Client: My target is a bacterial citrate lyase acyl carrier protein: MELKKPAAAGTMESSDVMVTMCPNPGGGIQIELDSDVKAIFGRAIERTARDVLEEFGVKDALVRMVDKGALDFTIRARVQCAICRSAEVRYDWAKEDPCDRI

My starting design is this antibody Fv: VH: QVQLVQSGAEVKKPGASVKVSCKGSGYTFTDYQMHWVRQAPGQRLEWIGEIVPKNGGTKYNQKFKGRVTLTVDISASTAYMELSSLRSEDTAVYYCARFDYVKRLDIWGQGTLVTVSS VL: DVVMTQSPLSLPVTPGEPASISCRSSQSVRFMPGFDLLNWYLQKPGQSPQLLIYGGSWRESGVPDRFSGSGSGTDFTLKISRVEAEDVGVYYCMQAMKTPFTFGQGTKVEIK

The two are predicted to dock like this:
């Protein structure tokens, strides 16, 4: 899956993560993480993001994550949403779109 | 077909207030922030403030703090800007503009001329 | 406040020739590699501003490819590879890194 444009998902609110994503042709996956819990959970947060990118077949991406204590499933949802927005694809979430949920 | 339509031009006296409306259509109103920008004759664009329709949260340019109030009516998909204690230097075209997740003002209203004169 | 400085302020051009507009910010507006919070707008005579470039270098949908944005951090350039008559107006850069969001002075592009 090839990213086509900048996109973002999530918020800066408590228990959320803001994920911003850009194309990076030939440059691999590069993740910048800003998190209040980086020292304890930073590797796990980054691994979750990389796992989602790999599951969607994204080989090249620039990613910035600003984490305010998001749970693993929230991180996954925001990364998935950013991928779909950036790649200009619609993913079937069992007829739910996690990007637009409050 | 995304569109922002503003209320008509206004003429006000110094010390009065003005309330400009901005109706959004063709998109989900609560998915985007609404920003307000003005342009006095011959001057640069100047950011007034922002409002998050979902929760009513606002930020204001301190230049206008105390004189500007931003509100929304979600059921009408309409944003409002109220500027009080008008002065002649407030004569400008006032724009609403939609702000999205990649931090751009992508759709602008047609502008509302507010003239403040004695 | 982040101060945005454009040059030139007036840019007379001959149709078919290139044009270049510089924008400098008093603080870095870099958000991440390849995405700076710097946008370019064109205000044609009598019209609202319209978005041309966002994120420093990303062209808005429907904008002709003769428009390109480049630069990073504090120094940015908008280029028009071949100016057309419809490109006349005032060009503004805007930073969206810190509130209050701020615009450059504008560059008036006109046919000489």
């Amino acid at each position: 899956m090839e990213l086509k444009k900048p996109a973002a998902a999530g918020t800066m609110e408590s228990s959320d993560v803001m994920v911003t994503m850009c194309p990076n042709p030939g440059g691999g996956i590069q993740i910048e993480l800003d998190s209040d819990v980086k020292a304890i959970f930073g590797r796990a947060i980054e691994r979750t993001a990389r796992d989602v990118l790999e599951e969607f077949g994204v080989k090249d991406a620039l990613v910035r994550m600003v984490d305010k204590g998001a749970l693993d499933f929230t991180i996954r949802a925001r990364v998935q949403c950013a991928i779909c927005r950036s790649a200009e694809v619609r993913y079937d979430w069992a007829k739910e779109d996690p990007c637009d949920r409050i | 077909q995304v569109q922002l339509v503003q209320s008509g031009a206004e003429v006000k006296k110094p010390g009065a207030s003005v309330k400009v409306s901005c109706k959004g259509s063709g998109y989900t109103f609560t998915d985007y922030q609404m920003h307000w920008v003005r342009q006095a004759p011959g001057q640069r664009l100047e950011w007034i403030g922002e409002i998050v329709p979902k929760n009513g949260g606002t930020k204001y340019n301190q230049k206008f703090k105390g004189r500007v109030t931003l509100t929304v009516d979600i059921s009408a998909s309409t944003a409002y800007m109220e500027l009080s204690s008008l002065r002649s230097e407030d004569t400008a075209v006032y724009y609403c503009a939609r702000f999205d997740y990649v931090k751009r003002l992508d759709i602008w209203g047609q502008g509302t001329l507010v003239t403040v004169s004695s | 406040d982040v101060v945005m400085t454009q040059s030139p302020l007036s840019l007379p051009v001959t149709p078919g020739e290139p044009a270049s507009i510089s924008c400098r910010s008093s603080q870095s507006v870099r958000f991440m590699p390849g995405f700076d919070l710097l946008n370019w707008y064109l205000q044609k005579p009598g019209q609202s501003p319209q978005l041309l470039i966002y994120g420093g270098s990303w062209r808005e949908s429907g904008v002709p490819d003769r428009f390109s944005g480049s630069g990073s951090g504090t120094d940015f350039t908008l280029k028009i590879s071949r100016v057309e008559a419809e490109d006349v107006g005032v060009y503004y850069c805007m930073q969206a890194m810190k509130t209050p969001f701020t615009f450059g002075q504008g560059t008036k592009v006109e046919i000489k």

How does it sit?

Consultant: Every binding outcome here is computed from predicted structures, and neither is measured. Numbering runs sequentially along each chain, and I call antibody residues heavy or light.

In CDR-L1, light F31, M32, P33 and F35 cover a patch around target T20, C22, L62 and R64, while light R30 forms a salt bridge with target E32. Light Y54 and W58 meet target P6. In CDR-H3, heavy Y101 and V102 lie along target P6 to A8.

Client: Heavy Y101 rests against target A7, A8 and R85. What does Y101E do?

Consultant: The calculation favors it, so this mutant becomes the reference, the design that further changes build on and are compared with. The glutamate keeps only the packing against target A8. A slimmer side chain may fit better than the ring, and its charge may suit nearby target R85.

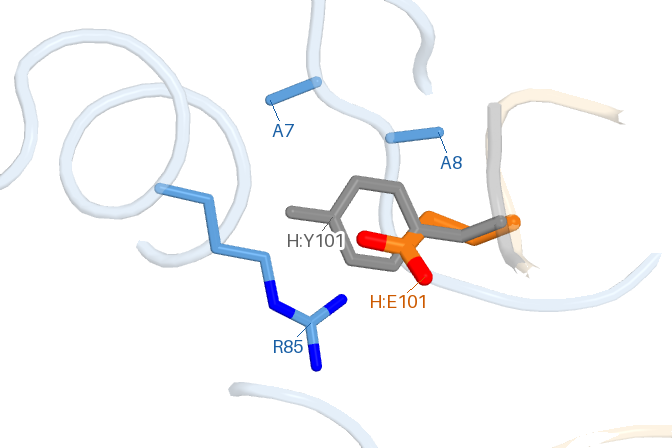
Heavy Y101E beside target A7, A8 and R85, with the old side chain gray, the new one orange and target residues blue. The close-ups each come from a single predicted structure, whose polar contacts are dashed; the description keeps to bonds found in a majority of the models.

Client: Light F31 lies on target T20 and R64, with a backbone hydrogen bond to the latter. What about F31Y?

Consultant: It is predicted to be helpful and is carried forward. The contacts stay the same, so they don't explain the gain. Possibly the hydroxyl suits this partly polar surface while the ring preserves the packing.

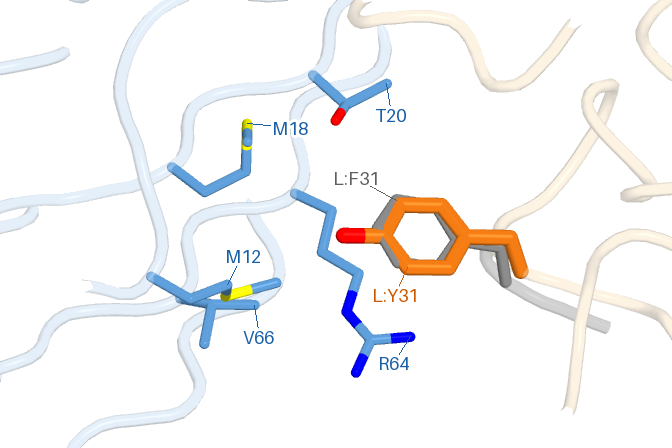
Light F31Y with target M18, T20, R64 and V66.

Client: Heavy K54 now has a salt bridge to target D100 and a hydrogen bond to the backbone of target R101. How does K54Y fare?

Consultant: It is predicted to be harmless, with no gain, so the reference stands. Tyrosine packs against target E13 and hydrogen bonds to it instead, while heavy D31 and E101 lose their contacts with target R101. The gains and losses may cancel.

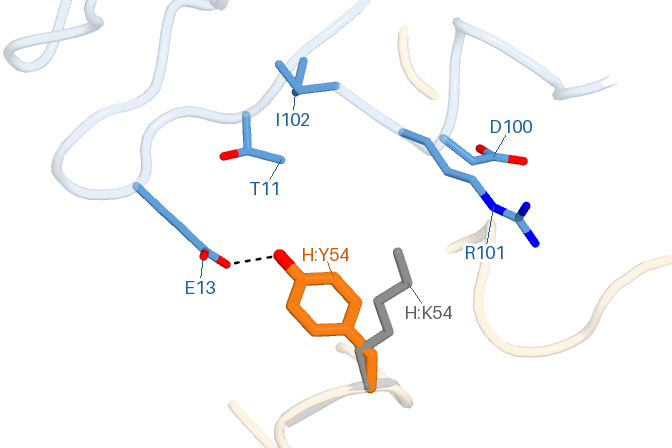
Heavy K54Y with target E13, D100 and R101.

Client: And heavy D31Q, where the aspartate leans on target R101?

Consultant: The calculation is indifferent, and the aspartate stays. Glutamine only grazes target R101 and I102, and the salt bridge from heavy E101 to target R101 disappears. Contacts with the target's tail seem to count for little.

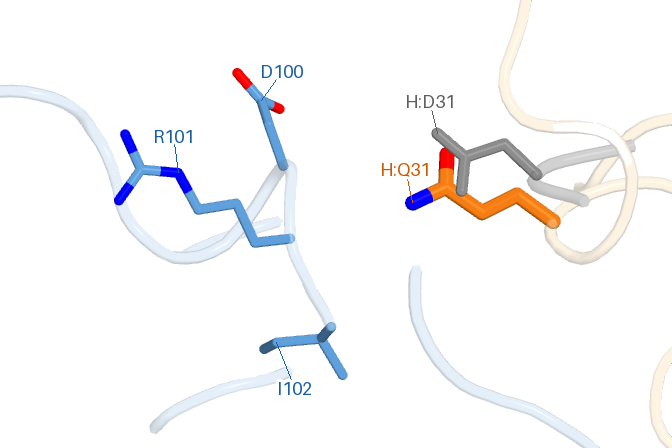
Heavy D31Q with target D100, R101 and I102.

Client: Light G34 just brushes target C22, and light F35 covers target P6, T20 and C22. What happens with G34A and F35L together?

Consultant: The pair is favored by the calculation and joins the reference. Light A34 skims target C22 and L62, while light L35 keeps target P6 and C22 but leaves T20. Heavy V102 gains packing against target P6, and heavy E101 loses salt bridges to target R85 and R101. Alanine may stiffen the loop, or leucine may fit more neatly, but neither can be credited alone.

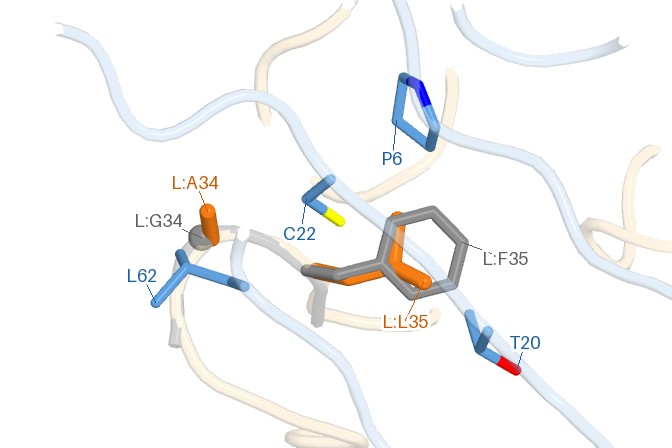
Light G34A and F35L with target P6, T20, C22 and L62.

Client: With light L35 against target P6 and C22, what does L35N give?

Consultant: That change is predicted to be harmful, so leucine stays. Asparagine keeps target C22, but both it and heavy V102 lose target P6. New heavy-chain contacts with target R101 and I102 don't compensate. A polar amide probably makes a poor cover for this nonpolar patch.

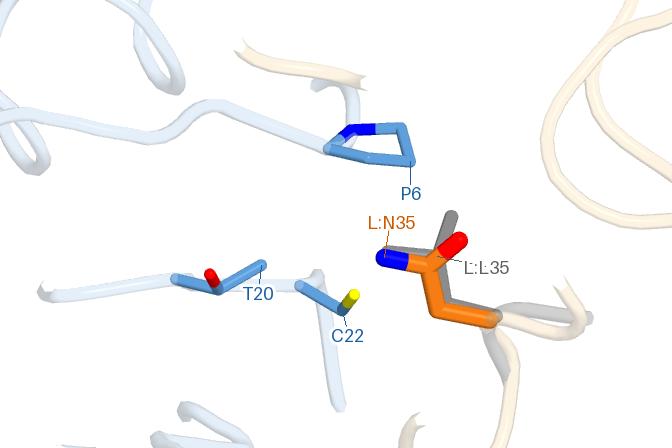
Light L35N with target P6, T20 and C22.

Client: Heavy N55 hardly reaches target E13. What about N55M?

Consultant: It comes out neutral in the calculation and isn't kept. Methionine finds no lasting contact, suggesting a position at the edge of the interface, although heavy E101 regains its salt bridge to target R101.

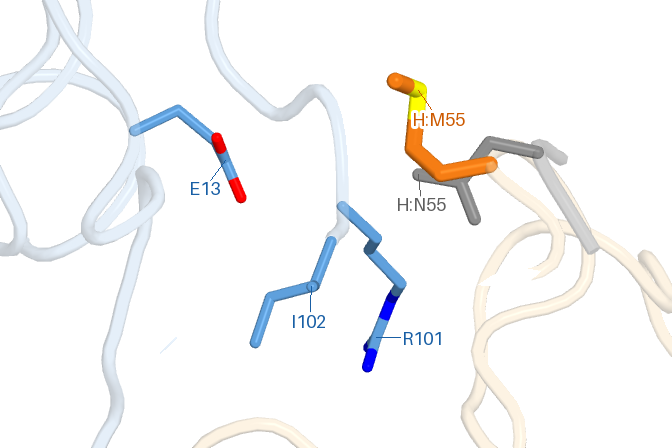
Heavy N55M with target E13, R101 and I102.

Client: Light Y31 covers target T20 and R64 and makes that backbone hydrogen bond. How does Y31T compare?

Consultant: The calculation strongly disfavors it. Threonine scarcely reaches target R64, and light P33 comes off target L62. The ring probably both supplies packing and holds the neighboring loop in place.

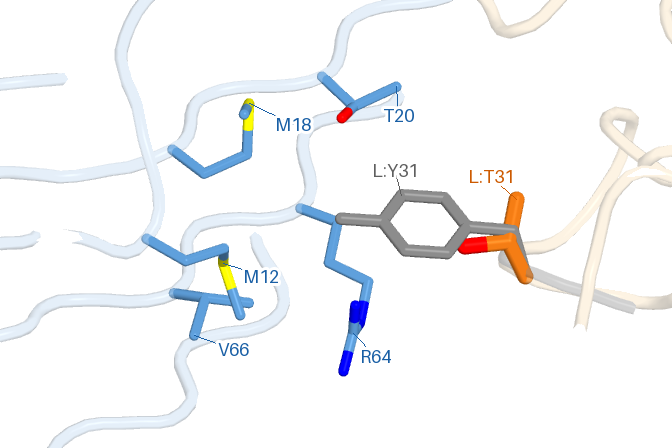
Light Y31T with target M18, T20, R64 and V66.

Client: Suppose that same tyrosine changes through light Y31N, together with light A34L, where alanine skims target C22 and L62?

Consultant: This mutant is predicted to be very harmful. Light N31 keeps the backbone hydrogen bond to target R64 but loses the ring's packing. Light L34 settles against target L62, which light P33 gives up. Losing the ring is a plausible cause, though the larger leucine may contribute.

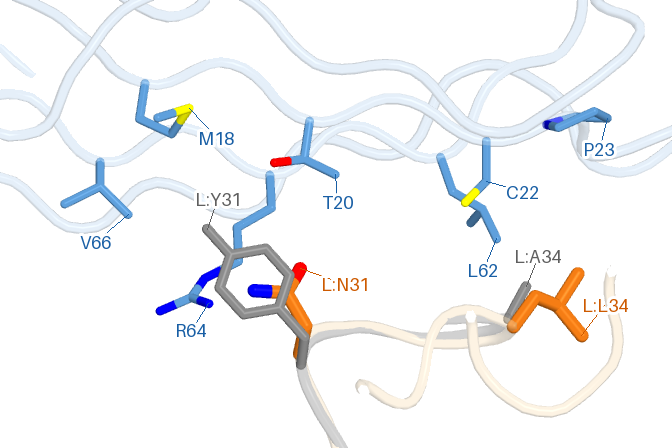
Light Y31N and A34L with target T20, C22, L62 and R64.

Client: Heavy E101 sits on target A8, and light L37 has no stable target contact. What do heavy E101L and light L37Y do?

Consultant: Together they are predicted to be helpful, and both enter the reference. Heavy L101 spans target A8 and A9, whose small nonpolar side chains plausibly suit leucine. Light Y37 has no stable target contact either, but it could act indirectly, so the credit belongs to the pair.

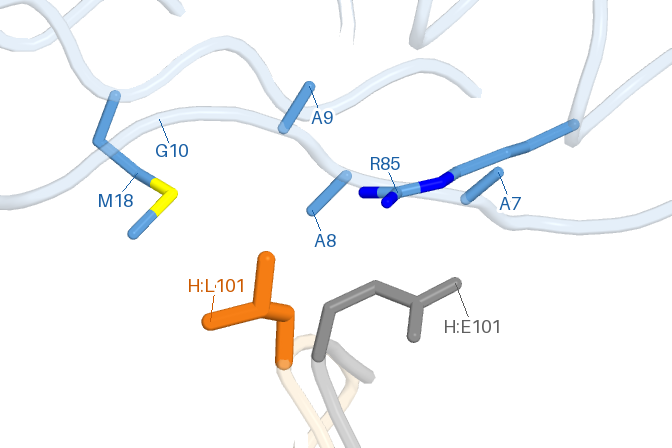
Heavy E101L with target A7, A8, A9 and R85.

Client: Heavy V102 lies on target P6 and A7, and light A34 still brushes target C22 and L62. What about heavy V102Y with light A34L?

Consultant: They are heavily disfavored by the calculation. Tyrosine adds target A8 and leucine presses on target L62, yet heavy L101 loses target A9. Heavy R104 also moves away from the like-charged target K5. The extra bulk may shift the fit. Light A34L appears in both this mutant and an earlier poor one, but neither isolates it.

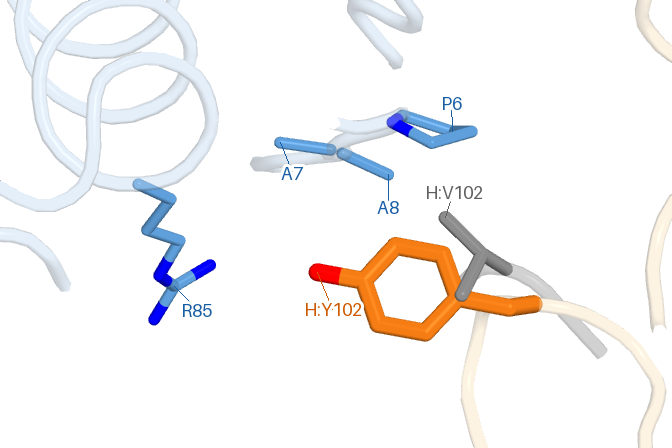
Heavy V102Y with target P6, A7, A8 and R85.

Client: Light M32 nestles among target T20, C22, L62, V63 and R64, while light W58 lies against target P6 and P23. How do M32Q and W58M fare together?

Consultant: The predicted harm is large. The mutant has no reliable modelled placement, so I can't describe new contacts. Glutamine puts a polar group into a largely nonpolar site, and methionine removes a broad ring from the prolines. Either could be responsible.

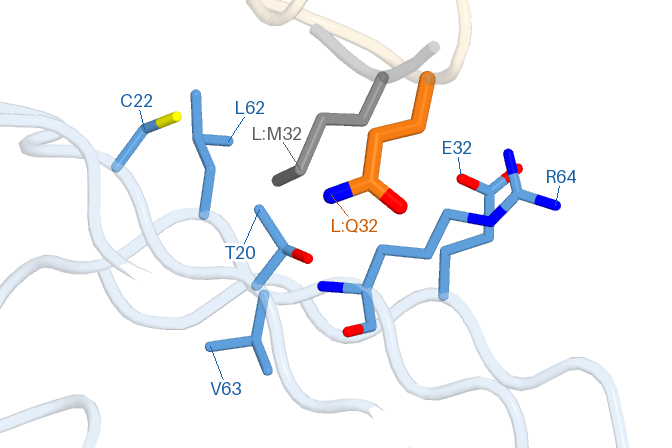
Light M32Q, laid onto the reference's pose, with target T20, C22, L62, V63 and R64.

Client: Heavy L101 covers target A8 and A9, and light Y31 covers target T20 and R64. What of heavy L101Y plus light Y31Q?

Consultant: The calculation disfavors this pair by a wide margin. Heavy Y101 returns to target A7, A8 and R85. Light Q31 hydrogen bonds to target T20 and R64, but light P33 again loses target L62. Hydrogen bonds may not replace the ring's packing, though the heavy-chain tyrosine may share the blame.

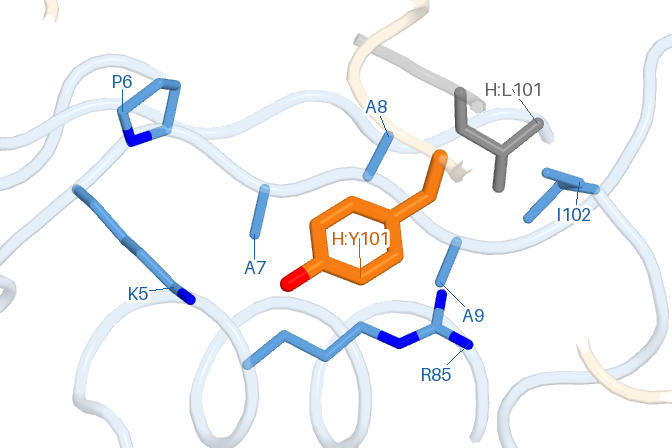
Heavy L101Y with target A7, A8, A9 and R85.

Client: Light P33 itself rests on target L62. What does P33K do?

Consultant: It is predicted to be harmless, leaving the reference as it is. Lysine also lies against target L62, presumably through its hydrocarbon stretch, so proline's rigidity seems dispensable.

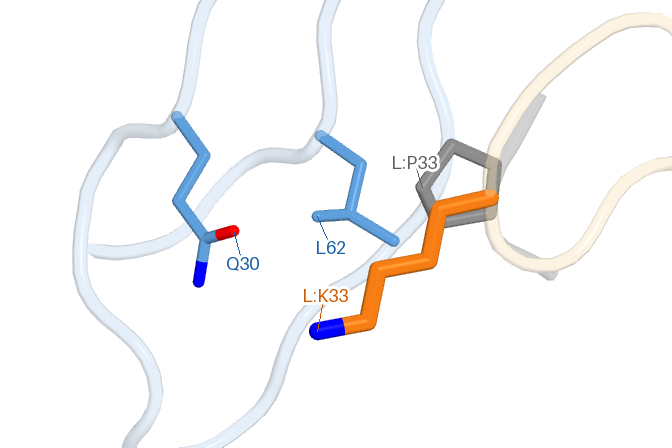
Light P33K with target Q30 and L62.

Client: And light L35H, replacing the leucine on target P6 and C22?

Consultant: It is strongly disfavored by the calculation. Histidine touches the same residues, so the contacts don't explain the drop. As with asparagine, polarity may be the problem.

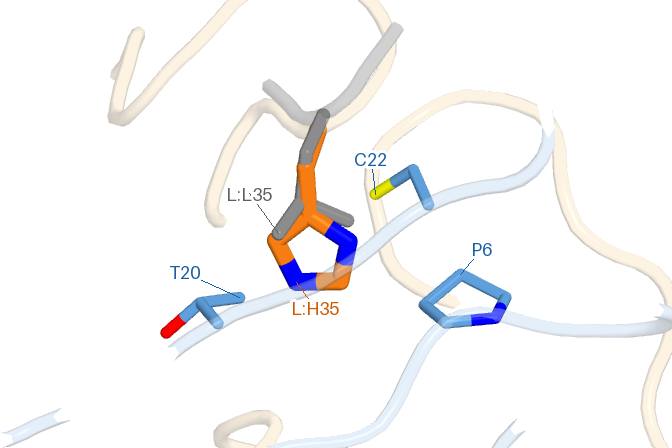
Light L35H with target P6, T20 and C22.

Client: In this reference, heavy K54 only grazes target I102. How about K54N?

Consultant: The calculation has no real preference, so lysine remains. Asparagine makes the same faint contact, consistent with a position that contributes little.

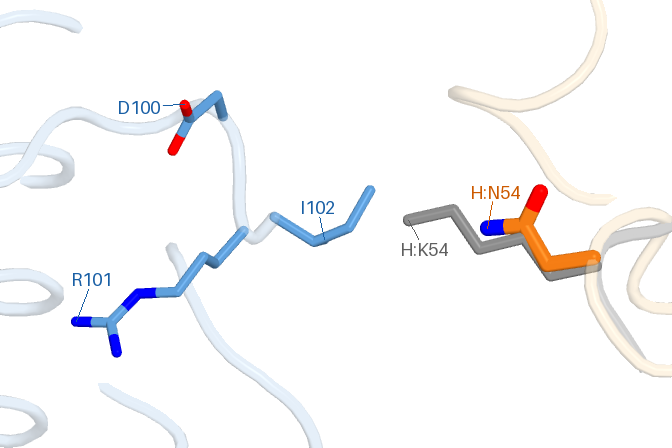
Heavy K54N with target D100, R101 and I102.

Client: What about heavy V102I, where valine meets target P6 and A7?

Consultant: That is predicted to be harmless but no improvement, and valine stays. Isoleucine keeps both contacts, so there appears to be room for a slightly larger branched side chain.

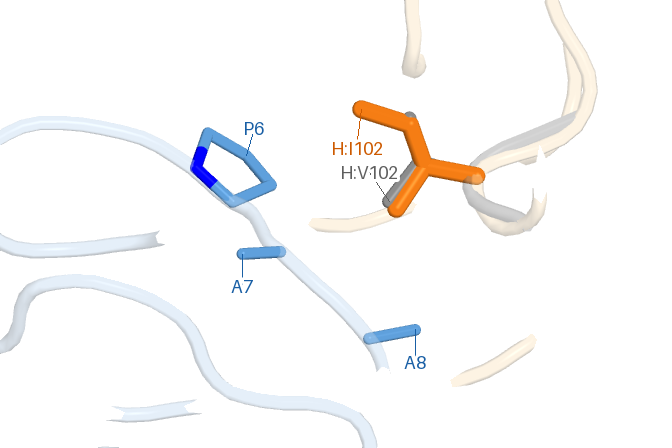
Heavy V102I with target P6, A7 and A8.

Client: Which design is best overall?

Consultant: The calculation favors the one with heavy Y101L and light F31Y, G34A, F35L and L37Y, placing it far above the start with a confidently predicted interface. Its sequence is: VH: QVQLVQSGAEVKKPGASVKVSCKGSGYTFTDYQMHWVRQAPGQRLEWIGEIVPKNGGTKYNQKFKGRVTLTVDISASTAYMELSSLRSEDTAVYYCARFDLVKRLDIWGQGTLVTVSS VL: DVVMTQSPLSLPVTPGEPASISCRSSQSVRYMPALDYLNWYLQKPGQSPQLLIYGGSWRESGVPDRFSGSGSGTDFTLKISRVEAEDVGVYYCMQAMKTPFTFGQGTKVEIK

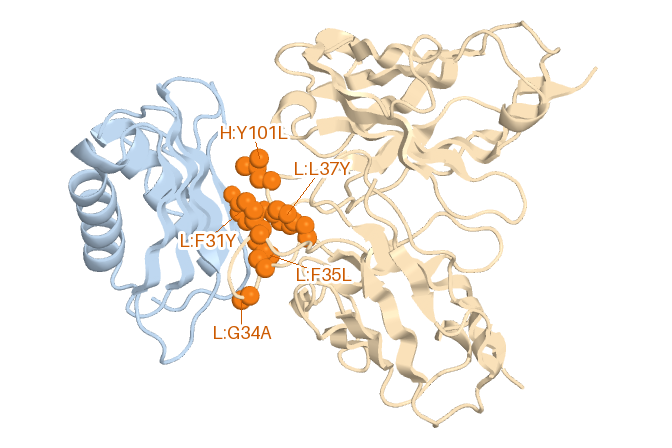
The whole final complex, with the target pale blue, the binder pale orange and side chains that differ from the start as orange spheres.

Client: So what does this target want from a binder?

Consultant: The predictions favor closely fitted, mostly nonpolar packing on its strands and around target P6. That means an aromatic ring, preferably tyrosine, at light 31 over target T20 and R64, and leucine at light 35 over target P6 and C22. They favor keeping light M32 on the strands and light W58 against the prolines, though these are only assessed together. Along target P6 to A9, they favor medium aliphatic side chains: leucine at heavy 101, in the company of light Y37, and valine or isoleucine at heavy 102.

Heavy 31, 54 and 55 and light 33 look tolerant. The predictions argue against losing the ring at light 31, placing polar side chains at light 35, or adding bulk at heavy 102 and light 34 together.